# Side-chain replacements in an antibody Fv against Flavobacterium VacJ

The antibody covered a patch of Flavobacterium VacJ made up of an acidic, proline-containing loop, the end of a helix with the loop following it, and a neighbouring strand. All structures and binding outcomes here were computed, and none came from an experiment.

Target sequence: MNRSAITITPKQPFIDWANTLTPEFPMEINVLGESHTYLTNPDFDNADKHIKKYYKEIFEEELFGIWTDQNDWPEKLDYKTFCNWFHFEISDWVQDLSNKPLFDNF

Starting Fv: VH: QVQLVQSGAEVKKPGASVKVSCKASGYTLTNYTDHWVRQAPGQGLEWMGRITSDGKVIKYAPRLQDRVTMTRDTSTSTVYMELSSLRSEDTAVYYCARYDSSGNDYWGQGTTVTVSS VL: DVVMTQSPLSLPVTLGQPASISCKSSQSVLGGYGQQRFNWFQQRPGQSPRRLIYEISKRDSGVPDRFSGSGSGTDFTLKISRVEAEDVGVYYCMQFLRGLATFGQGTRLEIK

This is the structural model for those sequences.
Amino acid sequence: MNRSAITITPKQPFIDWANTLTPEFPMEINVLGESHTYLTNPDFDNADKHIKKYYKEIFEEELFGIWTDQNDWPEKLDYKTFCNWFHFEISDWVQDLSNKPLFDNF
Amino acid sequence: QVQLVQSGAEVKKPGASVKVSCKASGYTLTNYTDHWVRQAPGQGLEWMGRITSDGKVIKYAPRLQDRVTMTRDTSTSTVYMELSSLRSEDTAVYYCARYDSSGNDYWGQGTTVTVSS
Amino acid sequence: DVVMTQSPLSLPVTLGQPASISCKSSQSVLGGYGQQRFNWFQQRPGQSPRRLIYEISKRDSGVPDRFSGSGSGTDFTLKISRVEAEDVGVYYCMQFLRGLATFGQGTRLEIK
Repeated sequence: MNRSAITITPKQPFIDWANTLTPEFPMEINVLGESHTYLTNPDFDNADKHIKKYYKEIFEEELFGIWTDQNDWPEKLDYKTFCNWFHFEISDWVQDLSNKPLFDNF
Repeated sequence: QVQLVQSGAEVKKPGASVKVSCKASGYTLTNYTDHWVRQAPGQGLEWMGRITSDGKVIKYAPRLQDRVTMTRDTSTSTVYMELSSLRSEDTAVYYCARYDSSGNDYWGQGTTVTVSS
Repeated sequence: DVVMTQSPLSLPVTLGQPASISCKSSQSVLGGYGQQRFNWFQQRPGQSPRRLIYEISKRDSGVPDRFSGSGSGTDFTLKISRVEAEDVGVYYCMQFLRGLATFGQGTRLEIK
């Protein structure tokens, strides 16, 4: 597969932010063990350059999945904040075991 | 043990505004959010918006966001919903509701707002 | 954007018999981190609504155990194992994903 993948796992600051928005339905502690995977262009350089190319789009997707009103997003969407809010891992060994086409991405 | 008591019925003309109050009696120790829901005669429920207990996070239904304002007065334990530029289609019973993090819901008795010329 | 579609819209039921109400959403209402932003409400004639079920299957305080909720993703069901006269009213599903709520159009339950 001509793709790399970035897998992120939320840290406590992400959960704390989400809980300020819907305090009546707080996120549970087990969210710290959940992950999301994003397919990217293949990594040809190094992991540090690769994550720095994609982190802002990932950050925005994660925030949008919780809350669509950007006025309630964190003020800084910089790399330092991203690393404080998420763990990430990069994989350049990605296998597609499905024989169906992908949706929303090529 | 929380009771939500709403302000009385209102009769308004098109183009006016209405401000409905919802006062909480009792004490909520857990985090909560207050919602406004309306129901036109013979119709279903329509969600209007929500406001967090600290008043800092507010979300409105997109169809109403240009005309609705929600505020909170923590000193009187009262939440307000104001709807401007009233039309006959805004004739409805307006409910406030409170949801807390312990799985409880509380509803006001409803406020009838009638918009007629 | 999320449309909630209930079926049936009118549900006549014989007293003591089971009832089942379906709700389908135009998008998944499950958050990426397992949040279950889906509720059921009951409105008896002339009364304010009340929540029956939150997080798909959890009963609110004081809701009889003859009410149960189930579902996943886009397909949800409210069941009443034995309908009683006090169950007459309109039932609404609601989603609350990303801070915006949408109600279904309602299902009127009547005793035939």

Binder residues carry HC (heavy chain) or LC (light chain), and residues without a prefix belong to VacJ. Numbering is sequential along each chain. Each variant was built on and compared with the incumbent, the best design up to that point.

## 1. HC N31W

HC N31W ranked worse and was dropped. In CDR-H1, HC Asn31 had rested against Pro23 of the acidic loop. The tryptophan variant could not be placed reliably, so excess bulk was only a possible explanation.

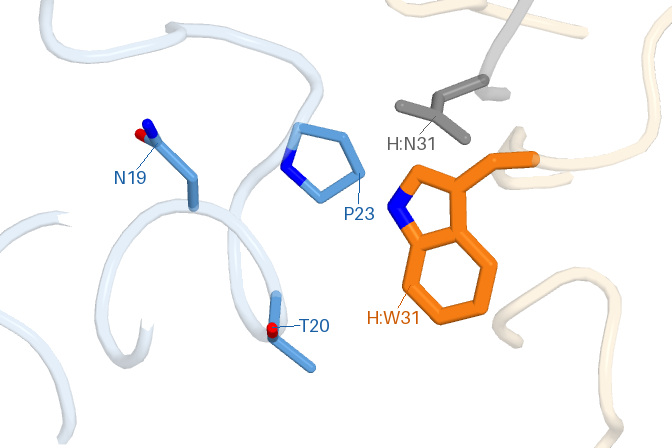
HC N31W beside Asn19, Thr20 and Pro23, with the old side chain gray, the new one orange and target residues blue. These views use one predicted model apiece and draw its polar contacts as dashes; the discussion ignores those that don't recur across predictions.

## 2. HC Y99I

Predicted binding was essentially unchanged by HC Y99I, and the incumbent stayed. HC Tyr99 in CDR-H3 had lain against Glu24, and isoleucine kept that contact while also reaching Phe25. The aromatic ring therefore seemed dispensable.

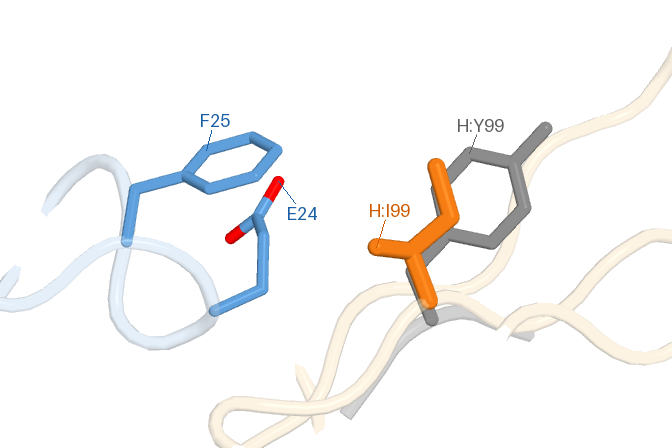
HC Y99I with target residues Glu24 and Phe25.

## 3. LC R98M

Predicted affinity rose with LC R98M, which became the incumbent. LC Arg98 in CDR-L3 had hydrogen-bonded to the Phe64 backbone and touched Ile66 and Thr68. Methionine gave up the bond and settled against Trp67 and Thr68. Elsewhere, HC Asn31 reached Asn19 and HC Ser101 left Pro26. A flexible, uncharged side chain plausibly suited this rather hydrophobic helix end better.

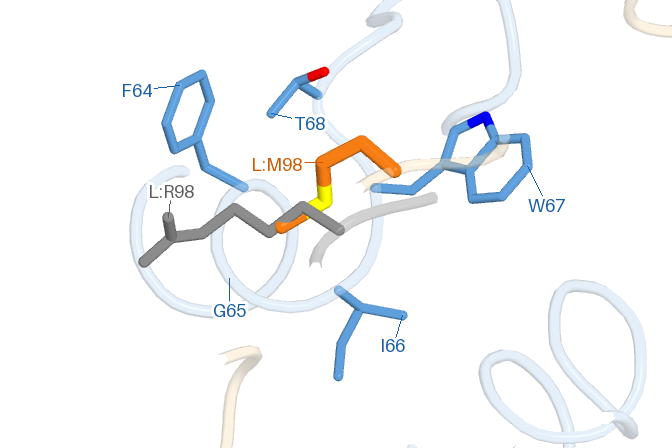
LC R98M alongside the target stretch from Phe64 to Thr68.

## 4. HC S101Y

HC S101Y gave a poorer predicted binder and was discarded. HC Ser101 in CDR-H3 had touched Pro23. Tyrosine instead met Pro26 and hydrogen-bonded to Asn19, while HC Asn31 lost its own contact with Asn19. The ring may have been too large here for its new bond to pay off.

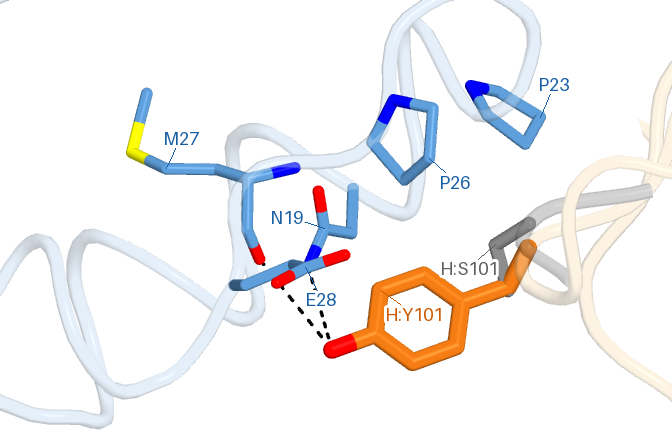
HC S101Y among target residues Asn19, Pro23 and Pro26.

## 5. HC S101E

With HC S101E, predicted affinity fell, so serine stayed. Glutamate contacted Pro26 in place of Pro23. The LC Gly32 backbone gained a bond to His36, but HC Asn31, HC Lys59 and LC Arg37 lost contacts with Asn19, Asp69 and Ile66, respectively. Size could explain both replacements at this position, with negative charge a further possible burden beside an acidic loop.

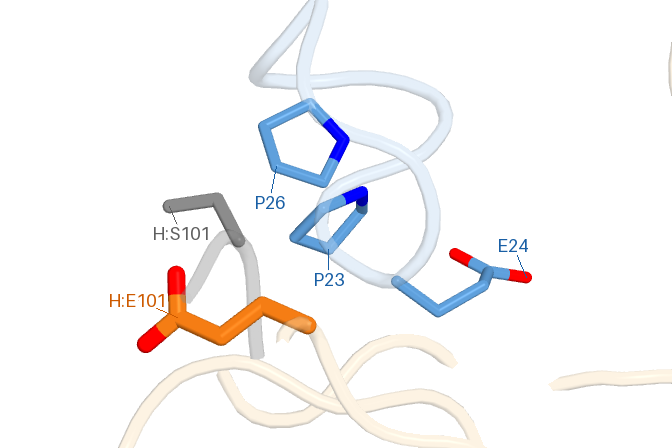
HC S101E near target residues Pro23, Glu24 and Pro26.

## 6. HC R50T and LC F38W

The pair HC R50T and LC F38W ranked far worse and was rejected. HC Arg50 in CDR-H2 had formed a salt bridge with Glu24 and a hydrogen bond to the Leu21 backbone, whereas LC Phe38 in CDR-L1 only grazed Phe25. No trustworthy complex emerged for the variant. Short, neutral threonine probably could not replace the arginine's interactions, although the larger tryptophan may also have hurt.

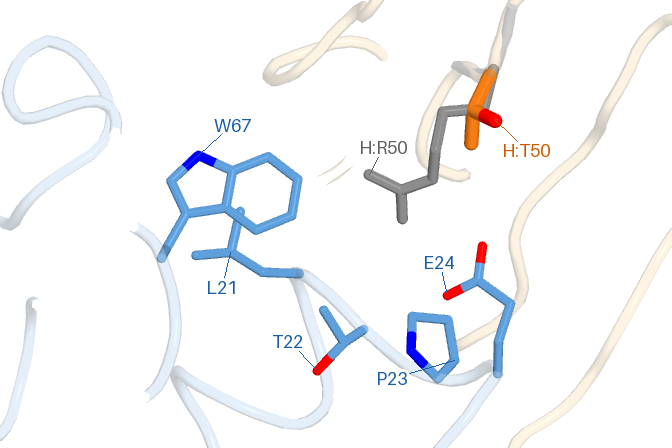
HC R50T laid onto the earlier design's pose, near Leu21, Glu24 and Trp67.

## 7. LC R37P and LC Y54R

LC R37P with LC Y54R left predicted binding about the same, and neither was kept. In CDR-L1, proline retained the Phe25 contact of LC Arg37 but lost its bond to the Ile66 backbone. The framework residue LC Tyr54 had only brushed Glu24, and arginine there found no lasting partner. Gains elsewhere, including HC Val57 against Trp67, may have balanced the losses.

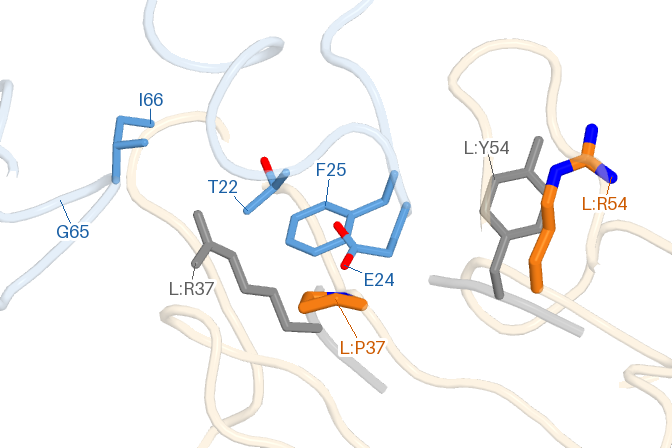
LC R37P and LC Y54R with target residues Glu24, Phe25 and Ile66.

## 8. HC Y99M and LC G32R

Together, HC Y99M and LC G32R improved predicted binding, and both were carried forward. HC Met99 lay against Glu24 as tyrosine had. LC Gly32 in CDR-L1 had offered just a backbone bond to Gly65. Arginine leaned on Gly65, bonded to His36 through its own backbone, and engaged Glu61 through a salt bridge and a bond to that residue's backbone. These additions suggested a benefit from filling the site, but neither replacement was tested alone.

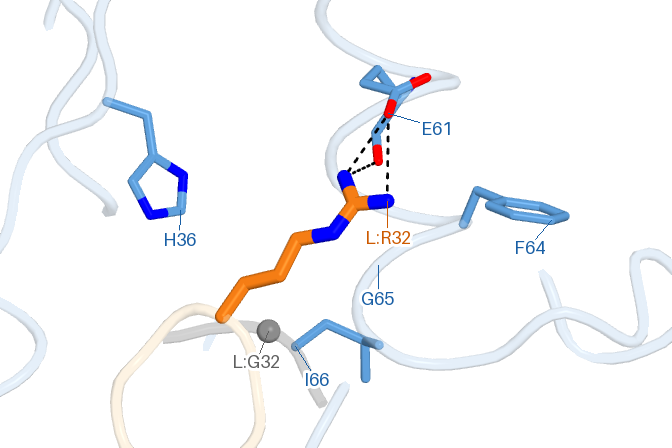
LC G32R with target residues His36, Glu61 and Gly65.

## 9. HC S101E and LC M98R

Combining HC S101E with LC M98R was expected to reduce affinity, and the incumbent held. HC Glu101 touched Pro26 just as serine had. LC Arg98 kept methionine's contacts with Gly65 and Ile66 and added Thr68. The contacts did not explain the decline, though each residue had already ranked below its alternative in a single comparison.

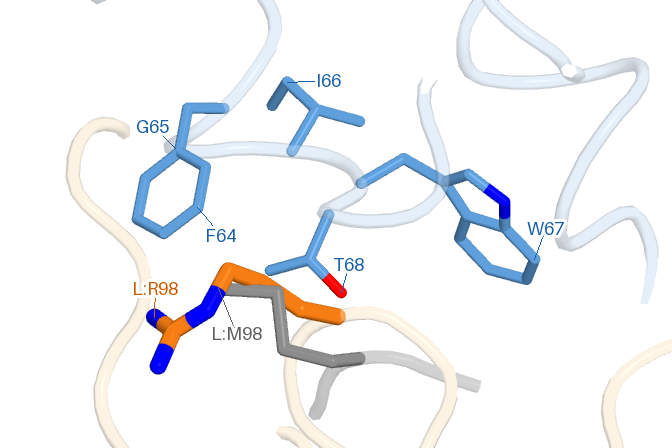
LC M98R beside target residues Gly65, Ile66 and Thr68.

## 10. HC V57S

HC V57S reduced predicted binding and was set aside. HC Val57 in CDR-H2 had sat against Leu21, whereas serine hydrogen-bonded to Asp72. HC Thr52 also lost touch with Pro23, amid other shifts. A polar bond competing with water was probably a poor exchange for hydrophobic contact.

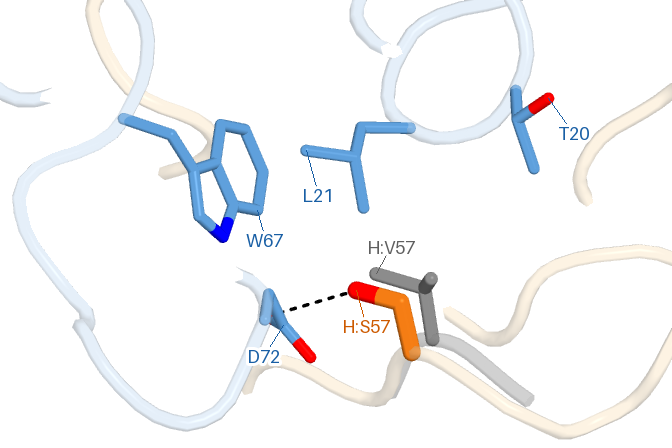
HC V57S with target residues Leu21, Trp67 and Asp72.

## 11. LC R32Y and LC R37L

LC R32Y plus LC R37L made a better predicted binder, which took over as incumbent. LC Tyr32 gave up the Glu61 salt bridge, nestled among His36, Glu62, Gly65 and Ile66, and hydrogen-bonded to Tyr38 and Glu62. LC Leu37 exchanged a bond to the Phe25 backbone for nonpolar contact with that residue. Closer packing apparently outweighed the lost charge pairs, which also included HC Lys59 with Asp69.

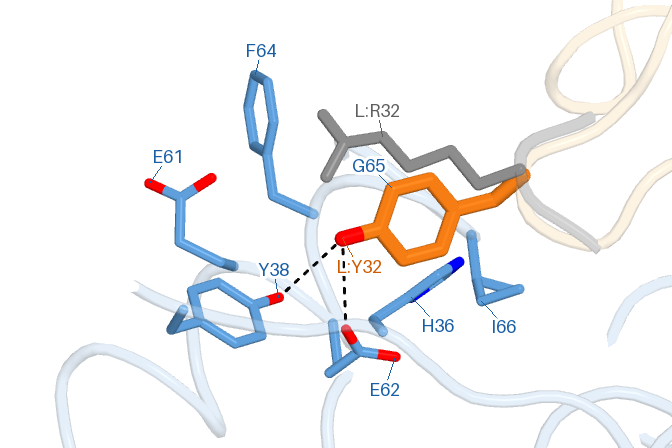
LC R32Y among target residues His36, Tyr38, Glu61 and Glu62.

## 12. HC T33H and LC Y32E

Predicted affinity fell sharply with HC T33H and LC Y32E, so both were dropped. HC Thr33 in CDR-H1 had hydrogen-bonded to Glu24, and LC Tyr32 had bridged strand and helix. The variant's binding geometry was too uncertain to interpret. Histidine might have crowded Glu24, and glutamate might have been repelled by Glu62, but the effects could not be separated.

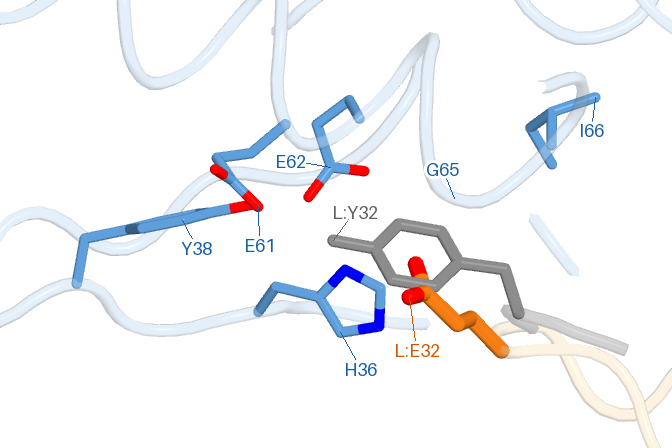
LC Y32E superimposed on the earlier design's pose, near His36, Tyr38 and Glu62.

## 13. HC Y32D and LC Y32R

The variant carrying HC Y32D and LC Y32R ranked worse and was not adopted. HC Tyr32 in CDR-H1 had skimmed Pro23, and aspartate made no consistent contact. LC Arg32 restored the Glu61 salt bridge at the expense of tyrosine's bonds to Tyr38 and Glu62. Either replacement could have contributed.

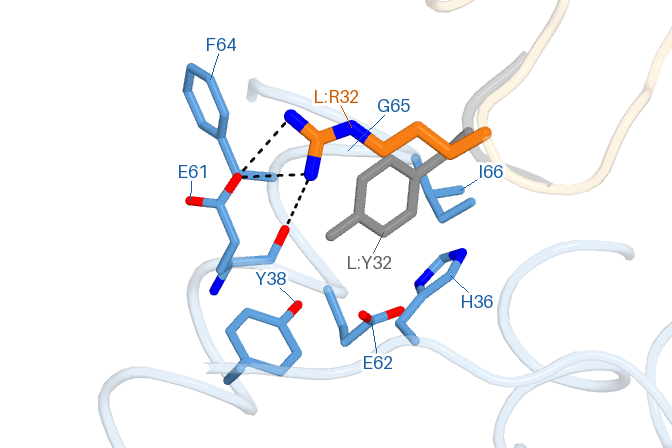
LC Y32R with target residues His36, Tyr38, Glu61 and Glu62.

## 14. LC Y32R

On its own, LC Y32R lowered predicted affinity, and tyrosine stayed. Arginine still contacted His36 and Gly65, bonded to Tyr38 and formed a salt bridge with Glu62, while the Ile66 contact passed to LC Tyr33. A rigid ring seemed to fit better than a flexible cation, which supported a role for tyrosine in the gain of variant 11.

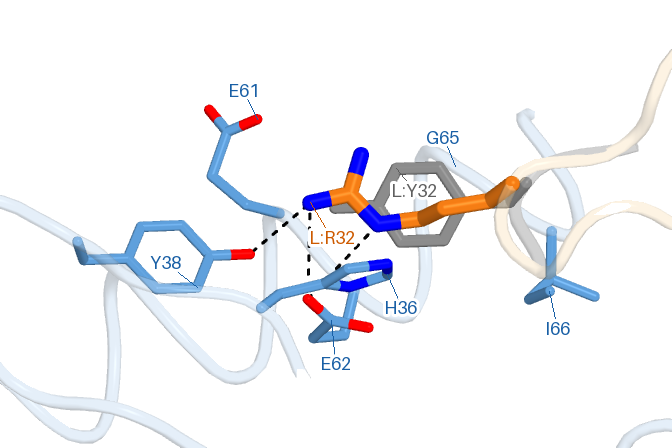
LC Y32R beside target residues Tyr38, Glu62 and Ile66.

## 15. HC R50D and LC E55D

HC R50D with LC E55D produced a far poorer predicted binder and was rejected. HC Asp50 lost arginine's Leu21 bond and turned the Glu24 salt bridge into a meeting of negative charges. In CDR-L2, LC Asp55 remained near the like charge of Glu28, as glutamate had been. The charge reversal was the likelier cause, consistent with variant 6, although it was not isolated.

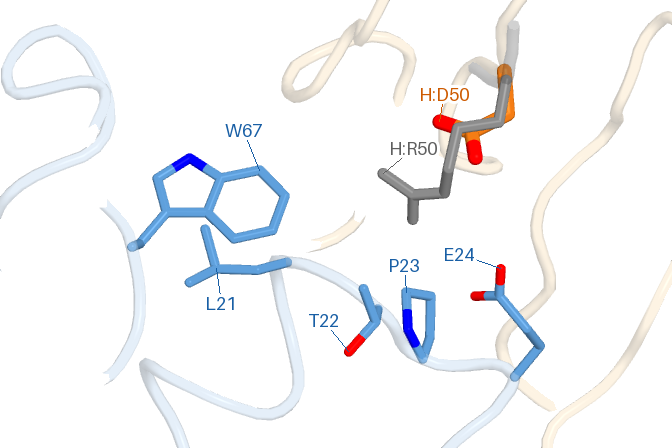
HC R50D near target residues Leu21, Glu24 and Trp67.

## 16. LC Y32R and LC G99E

Predicted binding was reduced by LC Y32R with LC G99E, leaving the incumbent in place. LC Arg32 again paired with Glu61 and lacked tyrosine's bonds. In CDR-L3, LC Gly99 had scarcely reached Trp67, whereas glutamate lay against it and hydrogen-bonded to Thr68, while LC Met98 lost Ile66. Since LC Y32R ranked worse alone, the glutamate's own effect remained unclear.

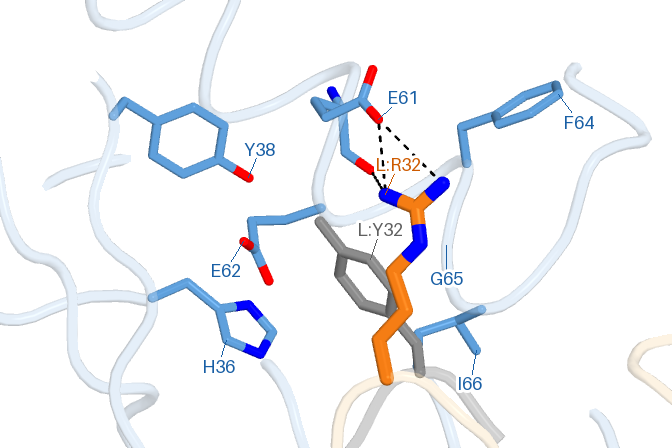
LC Y32R among target residues His36, Glu61, Glu62 and Gly65.

## What the predictions favored

Variant 11 was the best design and ranked far better than the start, from which it differed by HC Y99M and LC G32Y, R37L and R98M.

Final Fv: VH: QVQLVQSGAEVKKPGASVKVSCKASGYTLTNYTDHWVRQAPGQGLEWMGRITSDGKVIKYAPRLQDRVTMTRDTSTSTVYMELSSLRSEDTAVYYCARMDSSGNDYWGQGTTVTVSS VL: DVVMTQSPLSLPVTLGQPASISCKSSQSVLGYYGQQLFNWFQQRPGQSPRRLIYEISKRDSGVPDRFSGSGSGTDFTLKISRVEAEDVGVYYCMQFLMGLATFGQGTRLEIK

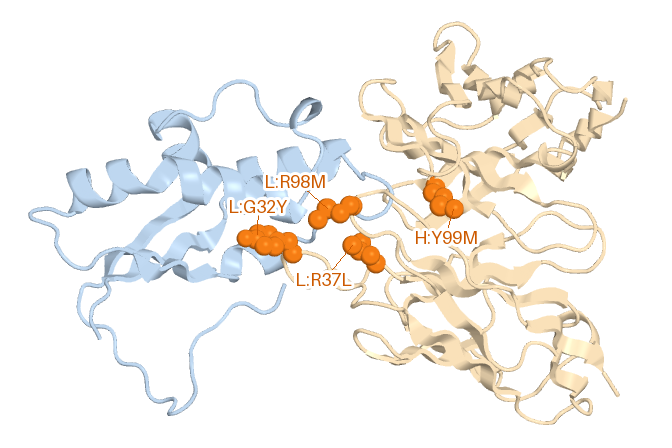
The final complex, with VacJ pale blue, the binder pale orange and side chains that differ from the start as orange spheres.

In this confidently modelled interface, the acidic loop was held around Glu24 by a positive charge at HC Arg50 and hydrogen bonds from HC Thr33 and HC His35. Between strand and helix, the predictions favored an aromatic ring with a hydroxyl at LC Tyr32, which joined LC Tyr33 in engaging His36 and Glu62.

They also favored nonpolar side chains at HC Val57, by Leu21 and Trp67, and at LC Met98, by Ile66, along with a small residue at HC Ser101. Leucine at LC 37 was compatible with Phe25, and HC 99 tolerated several hydrophobic residues.

The predictions argued against bulk at HC 31 or HC 101 and against new acids facing the target's glutamates. They also disfavored giving up good packing for a hydrogen bond or salt bridge: even on this acidic surface, arginine ranked below tyrosine at LC 32 and below methionine at LC 98.